A tryptophan on one of the target's strands offers a broad aromatic face to an incoming binder. Nearby are the small and aliphatic side chains of a helix, and together the strands and helix make up the site considered here. The target is a 2'-5' RNA ligase family protein from Variovorax, possibly one domain of it, and the binder is a 63-residue minibinder with three helices. None of these binders has been made or assayed, so every structure and every effect on binding is a prediction.

Target sequence: MTSLFFALHPDAAAAAQAAELAQRLRAAHGLASLATDPRRLHVTLHHLGAWPELPAGIAIGALQAAASLQGAAFEIRFDGVASFRSRARKHPLVLLGRAPMPALQGFRRDLGAALRLQGLAAEAGEFTPHMTLLRDERLLPEQSVDPIAWMARKFVLLQSLVGERRYVALGHWPLQG

Starting binder: SRELRENIKLFNFITHAFENASDEEELEGAKIAIRLHIKYLKENSDSEVAKEMIETNEEELKR

The predicted pose of the binder on its target:
Amino acid sequence: MTSLFFALHPDAAAAAQAAELAQRLRAAHGLASLATDPRRLHVTLHHLGAWPELPAGIAIGALQAAASLQGAAFEIRFDGVASFRSRARKHPLVLLGRAPMPALQGFRRDLGAALRLQGLAAEAGEFTPHMTLLRDERLLPEQSVDPIAWMARKFVLLQSLVGERRYVALGHWPLQG
Amino acid sequence: SRELRENIKLFNFITHAFENASDEEELEGAKIAIRLHIKYLKENSDSEVAKEMIETNEEELKR
């Protein structure tokens, strides 16, 4: 089973801050689950699906959609953490922003439109930017944290493989600025 | 002809990424993208330009 998605990576400093925060939250709340490997930290823009084998047409359409976009760099700023209730046993504990991020929202919308022009499904509905720190059986209430922020200067197309603990980047594109 | 131009642009993008990969993870991703593009062209094009791109990519994957 494999999946394909567009994402933003935190920069090195933001990734380190997120990893440190995850460890503090684990200790403070007695969470048994391991924090996300910092190398896997990301903000998902569009999830394109999951399949036994990656369809060539979908992958090529995604690459072509990305190639059609030009965009400026923009700030990602997260200042809260909360659990997202899941049907699965473990719930994502995520960084999220409590103020709007309109440049990110606009870019995500433009990428979605480019994907649809390539004939790919791209959700046009509500987008809640977030970065998963860990998944745990316990739910934490929303709480404020010291801000973690970075400039998004590229976006990536990632493949996830079942049994692999890493993502493979099929392409990446700059955001200018 | 627009579709052909888009595939030529993609071919150039993917082969550039393959040729300039700086580590094993970048090389792995570029190889996967090349294989996907070969498969796509075989499934969706009979043009001589597509056949040339396929042949070039297959040789690149060998070295």

In the starting model, binder helix 1 sets L10 against target I60, L63 and Q64, and F13 against the tryptophan, W173. On binder helix 2, L36, H37 and Y40 cover the target's surface between L54 and I60, while I32 rests on target L170. Binder E28 and K39 form salt bridges with target R166 and E53, respectively. Each mutant is built on, and compared with, the best design so far, called the template.

## Mutant 1: L10H/E28Q/E43R

With L10H/E28Q/E43R, the modelled interface deteriorates sharply. The mutant cannot be placed reliably on the target, so only the old contacts can guide us. Histidine brings a polar ring to where binder L10 meets the largely nonpolar patch around target I60 and L63. Glutamine removes the charge that pairs binder E28 with target R166. Either could be costly, whereas binder E43 only grazes target A56. The starting design remains the template.

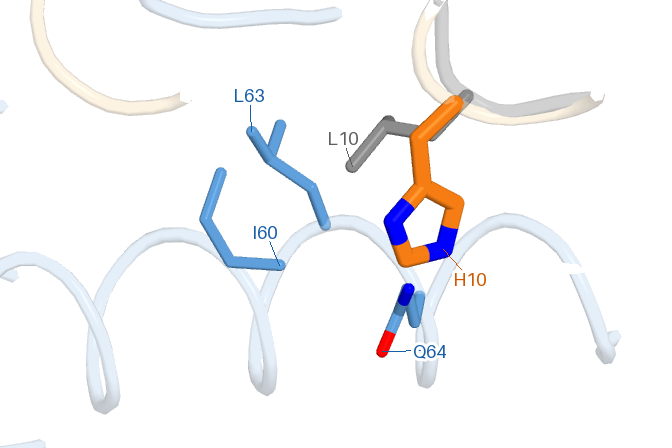
Binder change L10H, overlaid on the template's pose near target I60, L63 and Q64, with the old side chain gray, the new one orange and target residues blue. Throughout, dashed lines are the polar contacts of just the one model drawn; the text goes by what most predictions agree on, which may be fewer bonds.

## Mutant 2: E6K/F13Y/A17R

E6K/F13Y/A17R, all on helix 1, is predicted to be beneficial. Binder Y13 keeps the aromatic contact with target W173, adds one with G171, and hydrogen-bonds to the backbone of H172, which phenylalanine's side chain cannot do. Binder A17 had no stable contact, but arginine reaches across target G171 to hydrogen-bond with the backbone of A169 and L170. Binder E26 also gains a hydrogen bond to target H172, while K6 only brushes Q64 and Q118.

Exposed strand backbone offers polar partners regardless of its side chains, and satisfying them may explain the gain, although no single change can be credited. This mutant becomes the template.

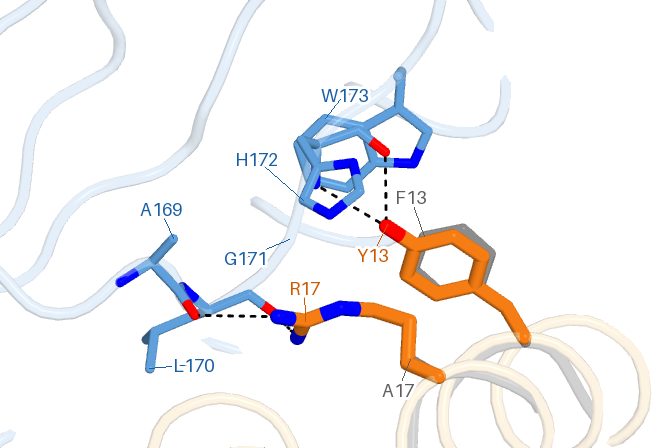
Binder changes F13Y and A17R beside target A169, L170, G171, H172 and W173.

## Mutant 3: R17E/N20A

The prediction for R17E/N20A is that it is harmful. Binder E17 hydrogen-bonds to target H172, but arginine's bonds to the backbone of A169 and L170 disappear, as does the bond from binder E26 to H172. A carboxylate cannot donate hydrogen bonds to backbone carbonyls, and it may compete with E26. Binder position 20 has no lasting target contact in either form, making R17E the likelier cause. The template is unchanged.

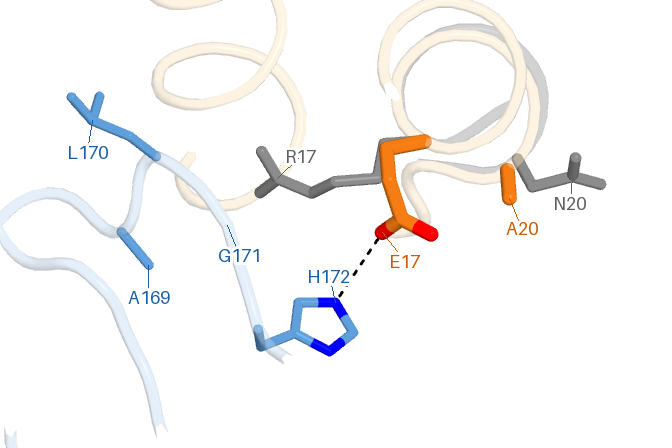
Binder changes R17E and N20A, shown with target A169 through H172.

## Mutant 4: E28P/I32E/A33D/K39R

E28P/I32E/A33D/K39R is predicted to be strongly deleterious, and no dependable bound arrangement emerges. Proline removes binder E28's contacts with target R166 and V168 and may distort helix 2. Binder I32 and A33 face target L170, so their replacements put two negative charges beside a hydrophobic side chain, where shedding water is expensive. K39R, near target A56, is chemically the mildest change. None is kept.

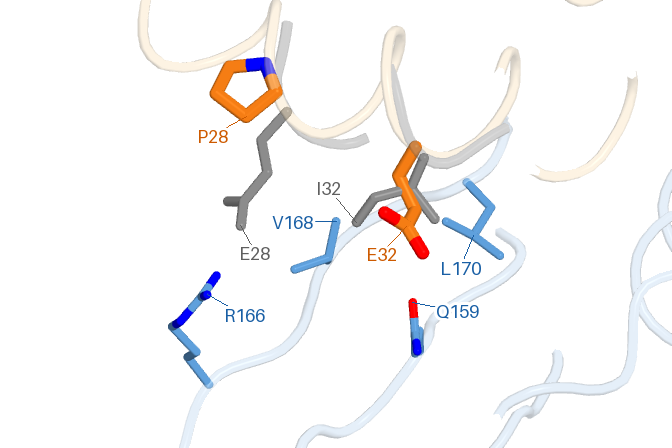
Binder changes E28P and I32E, overlaid on the template's pose, with target Q159, R166, V168 and L170.

## Mutant 5: R17L/E26A/E28H/L36R

R17L/E26A/E28H/L36R makes the modelled interface deteriorate badly, leaving the binder's placement uncertain. The first three changes remove the side chains that make polar links to the target's A169–L170 backbone, H172 and R166. The fourth puts a long, charged side chain where binder L36 nestles against target L54, A56 and A59. Any of these might matter, and the template stays.

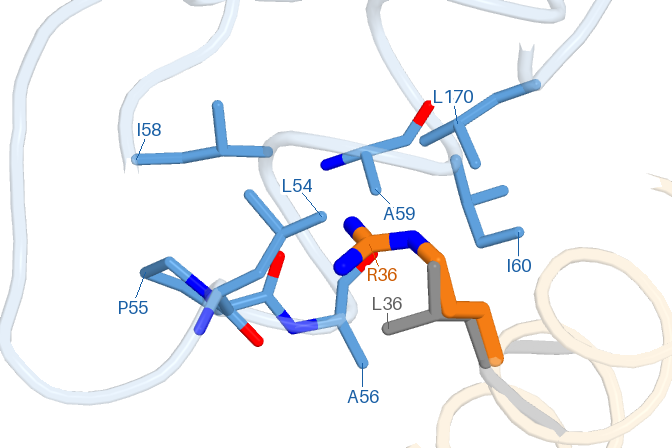
Binder change L36R, overlaid on the template's pose, among target residues including L54, A56, A59, I60 and L170.

## Mutant 6: S45V/E52K

The pair S45V/E52K is predicted to be helpful. Binder position 45 lies in a loop and position 52 in helix 3, and neither holds a contact with the target before or after. The contacts do not explain the gain, though an effect on the binder's own fold or charge is possible. Both changes enter the template.

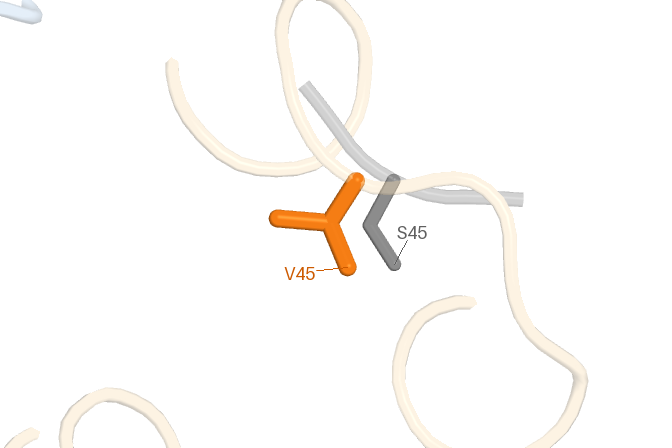
Binder change S45V, with no target residue near enough to be drawn.

## Mutant 7: Y13Q/H37N

Under Y13Q/H37N, the modelled interface deteriorates markedly. Binder Q13 only skims target A67 and W173, losing tyrosine's close fit and its hydrogen bond to the H172 backbone. Binder N37 still rests on target I60, as histidine did, while binder E28 loses its close contact with V168. Losing the ring at position 13 seems the likelier cause, since glutamine offers polarity without a broad, flat surface. Neither change is carried forward.

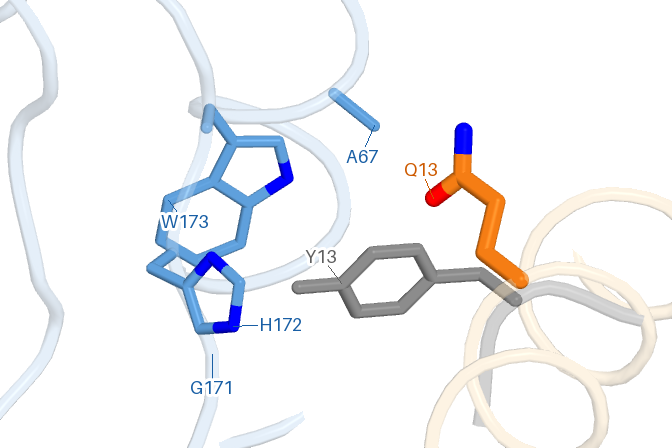
Binder change Y13Q next to target A67, G171, H172 and W173.

## Mutant 8: R17V/K39F

R17V/K39F is predicted to be very harmful. Binder V17 is short, cannot hydrogen-bond through its side chain, and loses hold of the target strand. Binder F39 lies against target A56 as lysine did, but nearby binder L36 loses its contacts with L54 and A59. Both parts of the interface thus suffer, perhaps because the bulky ring shifts helix 2 while valine releases helix 1. The template stands.

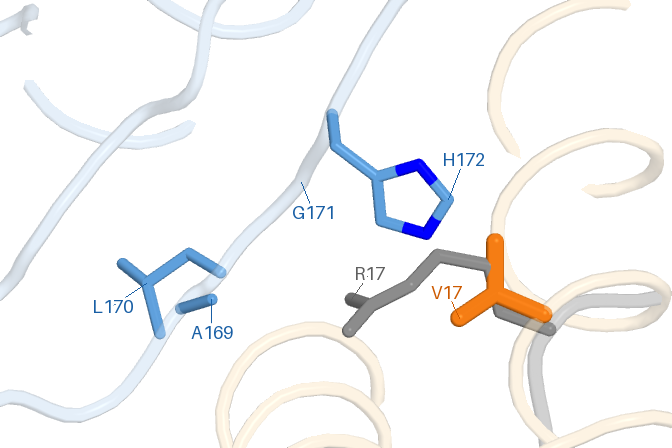
Binder change R17V, shown with target A169, L170, G171 and H172.

## Mutant 9: R17N/E60L

The predicted effect of R17N/E60L is neutral. Binder N17 makes only glancing contact with target G171 and H172, so arginine's backbone bonds are gone, along with the bond from binder E26 to H172. Binder position 60, on helix 3, stays clear of the target. The contacts do not explain why these losses cost so little, and the template is retained.

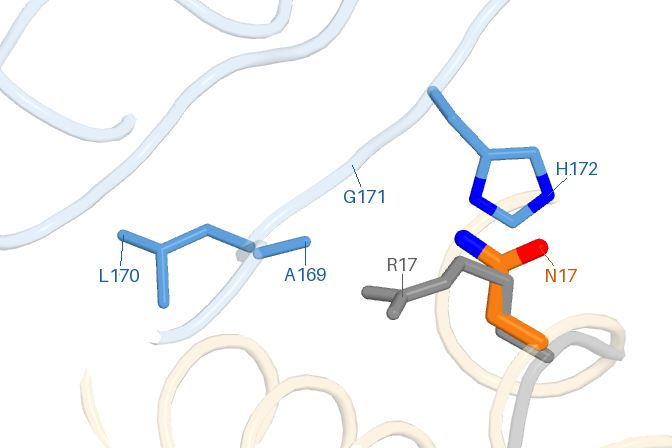
Binder change R17N near target A169 through H172.

## Mutant 10: R17N/N57L

R17N/N57L is predicted to be harmless, with no real gain. Binder N17 just brushes target H172, E26 again loses its hydrogen bond, and position 57 on helix 3 has no stable target contact. Asparagine has now been tolerated alongside two different changes, which suggests that R17's backbone bonds are dispensable. Their loss alone therefore cannot readily explain mutants 3 and 8, where the replacement's own chemistry or the accompanying change may matter. The template keeps R17.

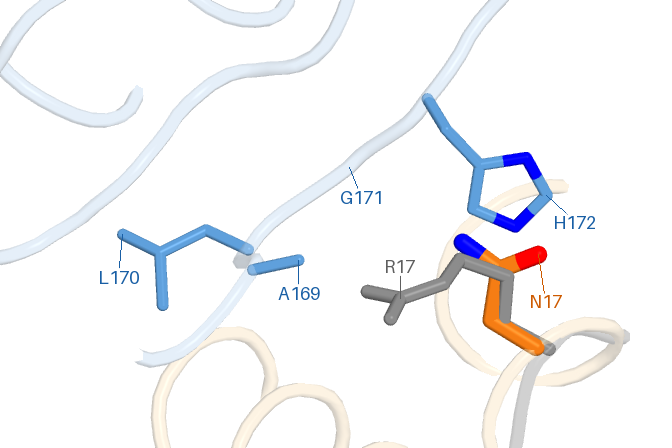
Binder change R17N in this mutant, with target A169, L170, G171 and H172.

## Mutant 11: I14L/N20A/I32T/N57Y

With I14L/N20A/I32T/N57Y, the modelled interface improves. Binder T32, smaller than isoleucine but also branched, preserves the contacts with target V168 and L170. Binder A33 and L36 now settle against L170 too, and position 14 shifts its light touch from target L63 to L170. Binder E28 loosens from V168, while positions 20 and 57 remain out of steady contact.

Closer packing around target L170 is a plausible reason for the gain, though none of the changes is tested alone. All four pass into the template.

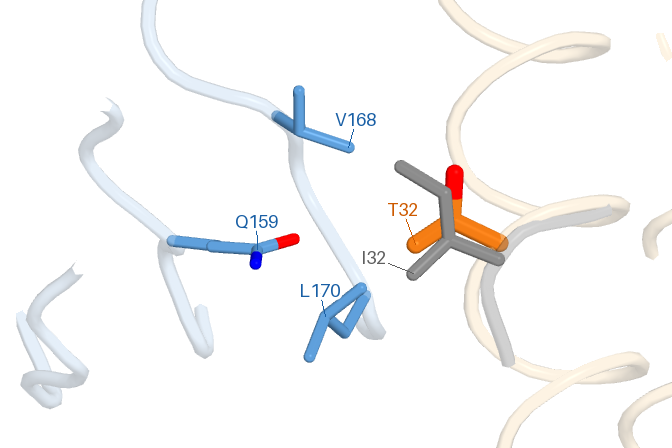
Binder change I32T facing target Q159, V168 and L170.

## Mutant 12: L14K/E26Q/E28L/A30V

L14K/E26Q/E28L/A30V is predicted to be severely deleterious, and the model settles on no trustworthy placement. Binder K14 would bring a charge near target L170, and V30 would add bulk near A169. The other changes remove two acids, binder E26, which bonds to target H172, and E28, which by now only grazes V168. Most of these contacts were light, so they point to no clear culprit. The template is unaltered.

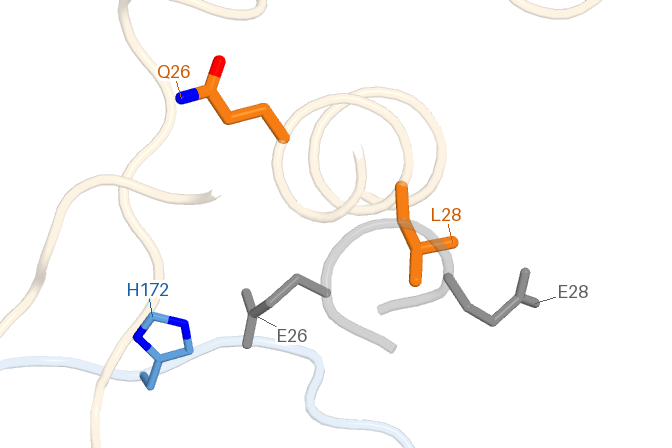
Binder changes E28L and E26Q, overlaid on the template's pose, with target H172.

## Mutant 13: Y13K/R17Q/L36A/Y40L

The modelled interface deteriorates drastically with Y13K/R17Q/L36A/Y40L, and no reliable complex is found. Binder helix 1 loses both the ring against target W173 and the arginine on the strand. On helix 2, alanine is too small to span target L54, A56, A59 and L170 as L36 does, and leucine lacks the flat face that Y40 lays over A56, G57 and I60. Weakening both helices at once probably leaves too little to hold the binder. These changes are dropped.

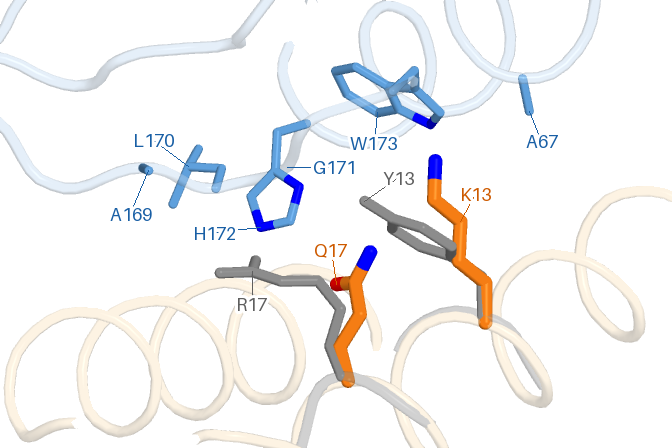
Binder changes R17Q and Y13K, overlaid on the template's pose, with target A67 and A169 through W173.

## Mutant 14: Y13F/L14Y/K39Q/Y40S

Y13F/L14Y/K39Q/Y40S is predicted to be highly harmful, with the binding position left unresolved. Binder F13 lacks the hydroxyl for bonding to the target's H172 backbone, but the starting design had a well-defined interface with phenylalanine there. Other suspects are binder Y14, which may crowd target L170, and S40, which would uncover A56, G57 and I60. K39Q also removes a charge beside target A56. The template remains.

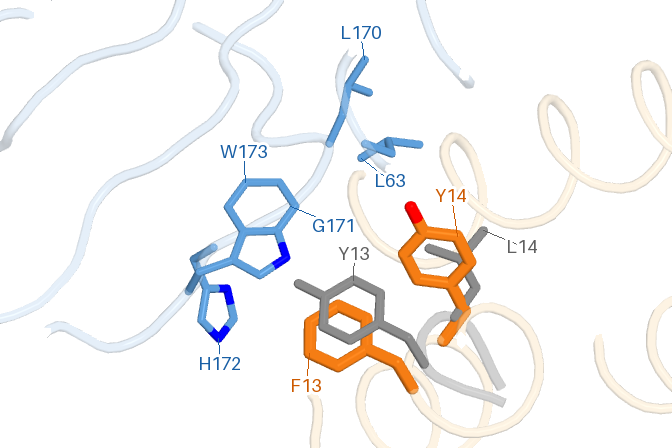
Binder changes Y13F and L14Y near target L63 and L170 through W173.

## Mutant 15: R17H/L36R/Y40F

R17H/L36R/Y40F is predicted to be strongly deleterious and yields no credible docked structure. Binder H17 has less reach toward the target strand than arginine, while F40 retains a ring for target A56, G57 and I60. As in mutant 5, binder R36 would put a charge among target L54, A56, A59 and L170. That recurrence makes L36R a leading suspect without isolating it. Nothing is carried forward.

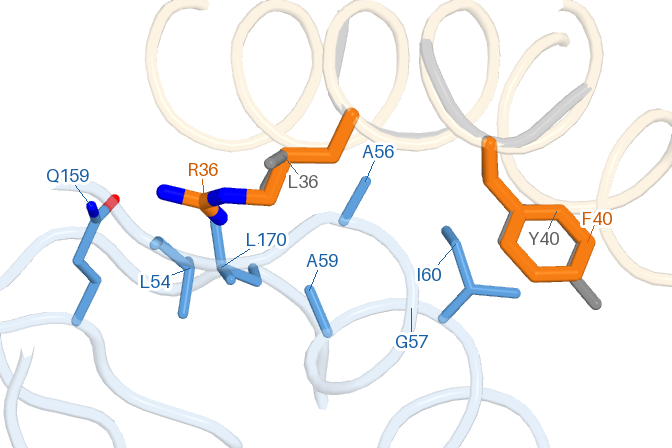
Binder changes L36R and Y40F, overlaid on the template's pose, with target residues including L54, A56, G57, A59, I60 and L170.

## Mutant 16: K39R/Y40F

K39R/Y40F is predicted to be neutral. Binder F40 covers target A56, G57 and I60 just as tyrosine does, suggesting that the ring matters more than the hydroxyl. Binder R39 stays against A56 and adds a salt bridge to target E53 and a hydrogen bond to the L54 backbone. These bring no net predicted gain, perhaps because exposed polar groups are already well served by water. The template does not change.

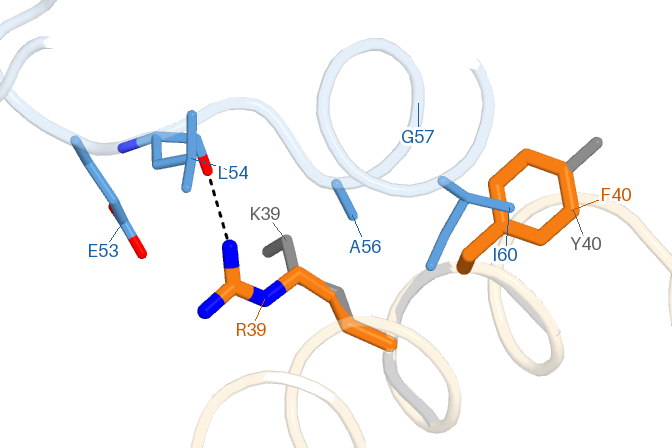
Binder changes Y40F and K39R with target E53, L54, A56, G57 and I60.

## The resulting design

The best design is mutant 11, which carries E6K/F13Y/I14L/A17R/N20A/I32T/S45V/E52K/N57Y relative to the start. Its modelled interface is greatly improved and is predicted with confidence. In it, the salt bridge to target R166 comes from binder E25.

Final binder: SRELRKNIKLFNYLTHRFEAASDEEELEGAKTAIRLHIKYLKENVDSEVAKKMIETYEEELKR

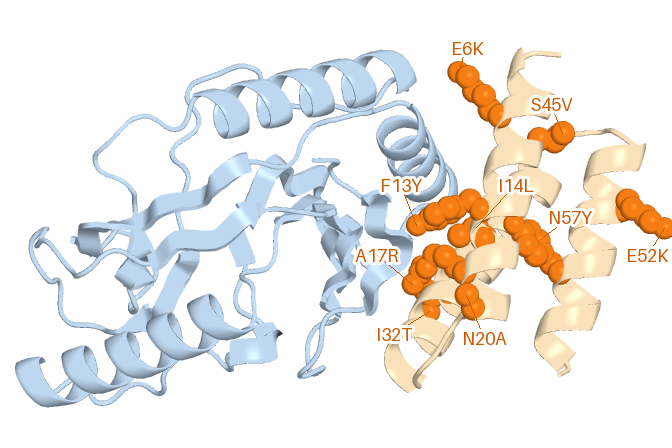
The whole final complex, with the target pale blue, the binder pale orange and side chains that differ from the start shown as orange spheres.

## What the target wants

The predictions favor a binder that covers both the helix and the strand region of the site with mostly nonpolar side chains. Against the target helix, they favor leucine at binder position 10 for I60 and L63, and an aromatic ring at 40, either tyrosine or phenylalanine, over A56, G57 and I60. Binder H37 also rests on I60, and lysine or arginine suits position 39. Binder L36 links the two regions, reaching target L54, A56, A59 and L170, with compact T32 and A33 completing the cover of L170.

Along the strand, the predictions favor tyrosine at binder position 13, which meets both target W173 and the H172 backbone. Arginine at 17 bonds to the backbone of A169 and L170, although asparagine fares about as well. Binder E25 and E26 supply polar partners for target R166 and H172.

The patterns to avoid come from combined changes, so each is an inference. The predictions disfavor charges at binder positions 14, 32, 33 and 36 around target L170, loss of the rings at 13 or 40, and glutamate or valine at 17. Every mutant that replaces binder E28 also fares much worse, so keeping it is prudent despite its slight contact in the final model.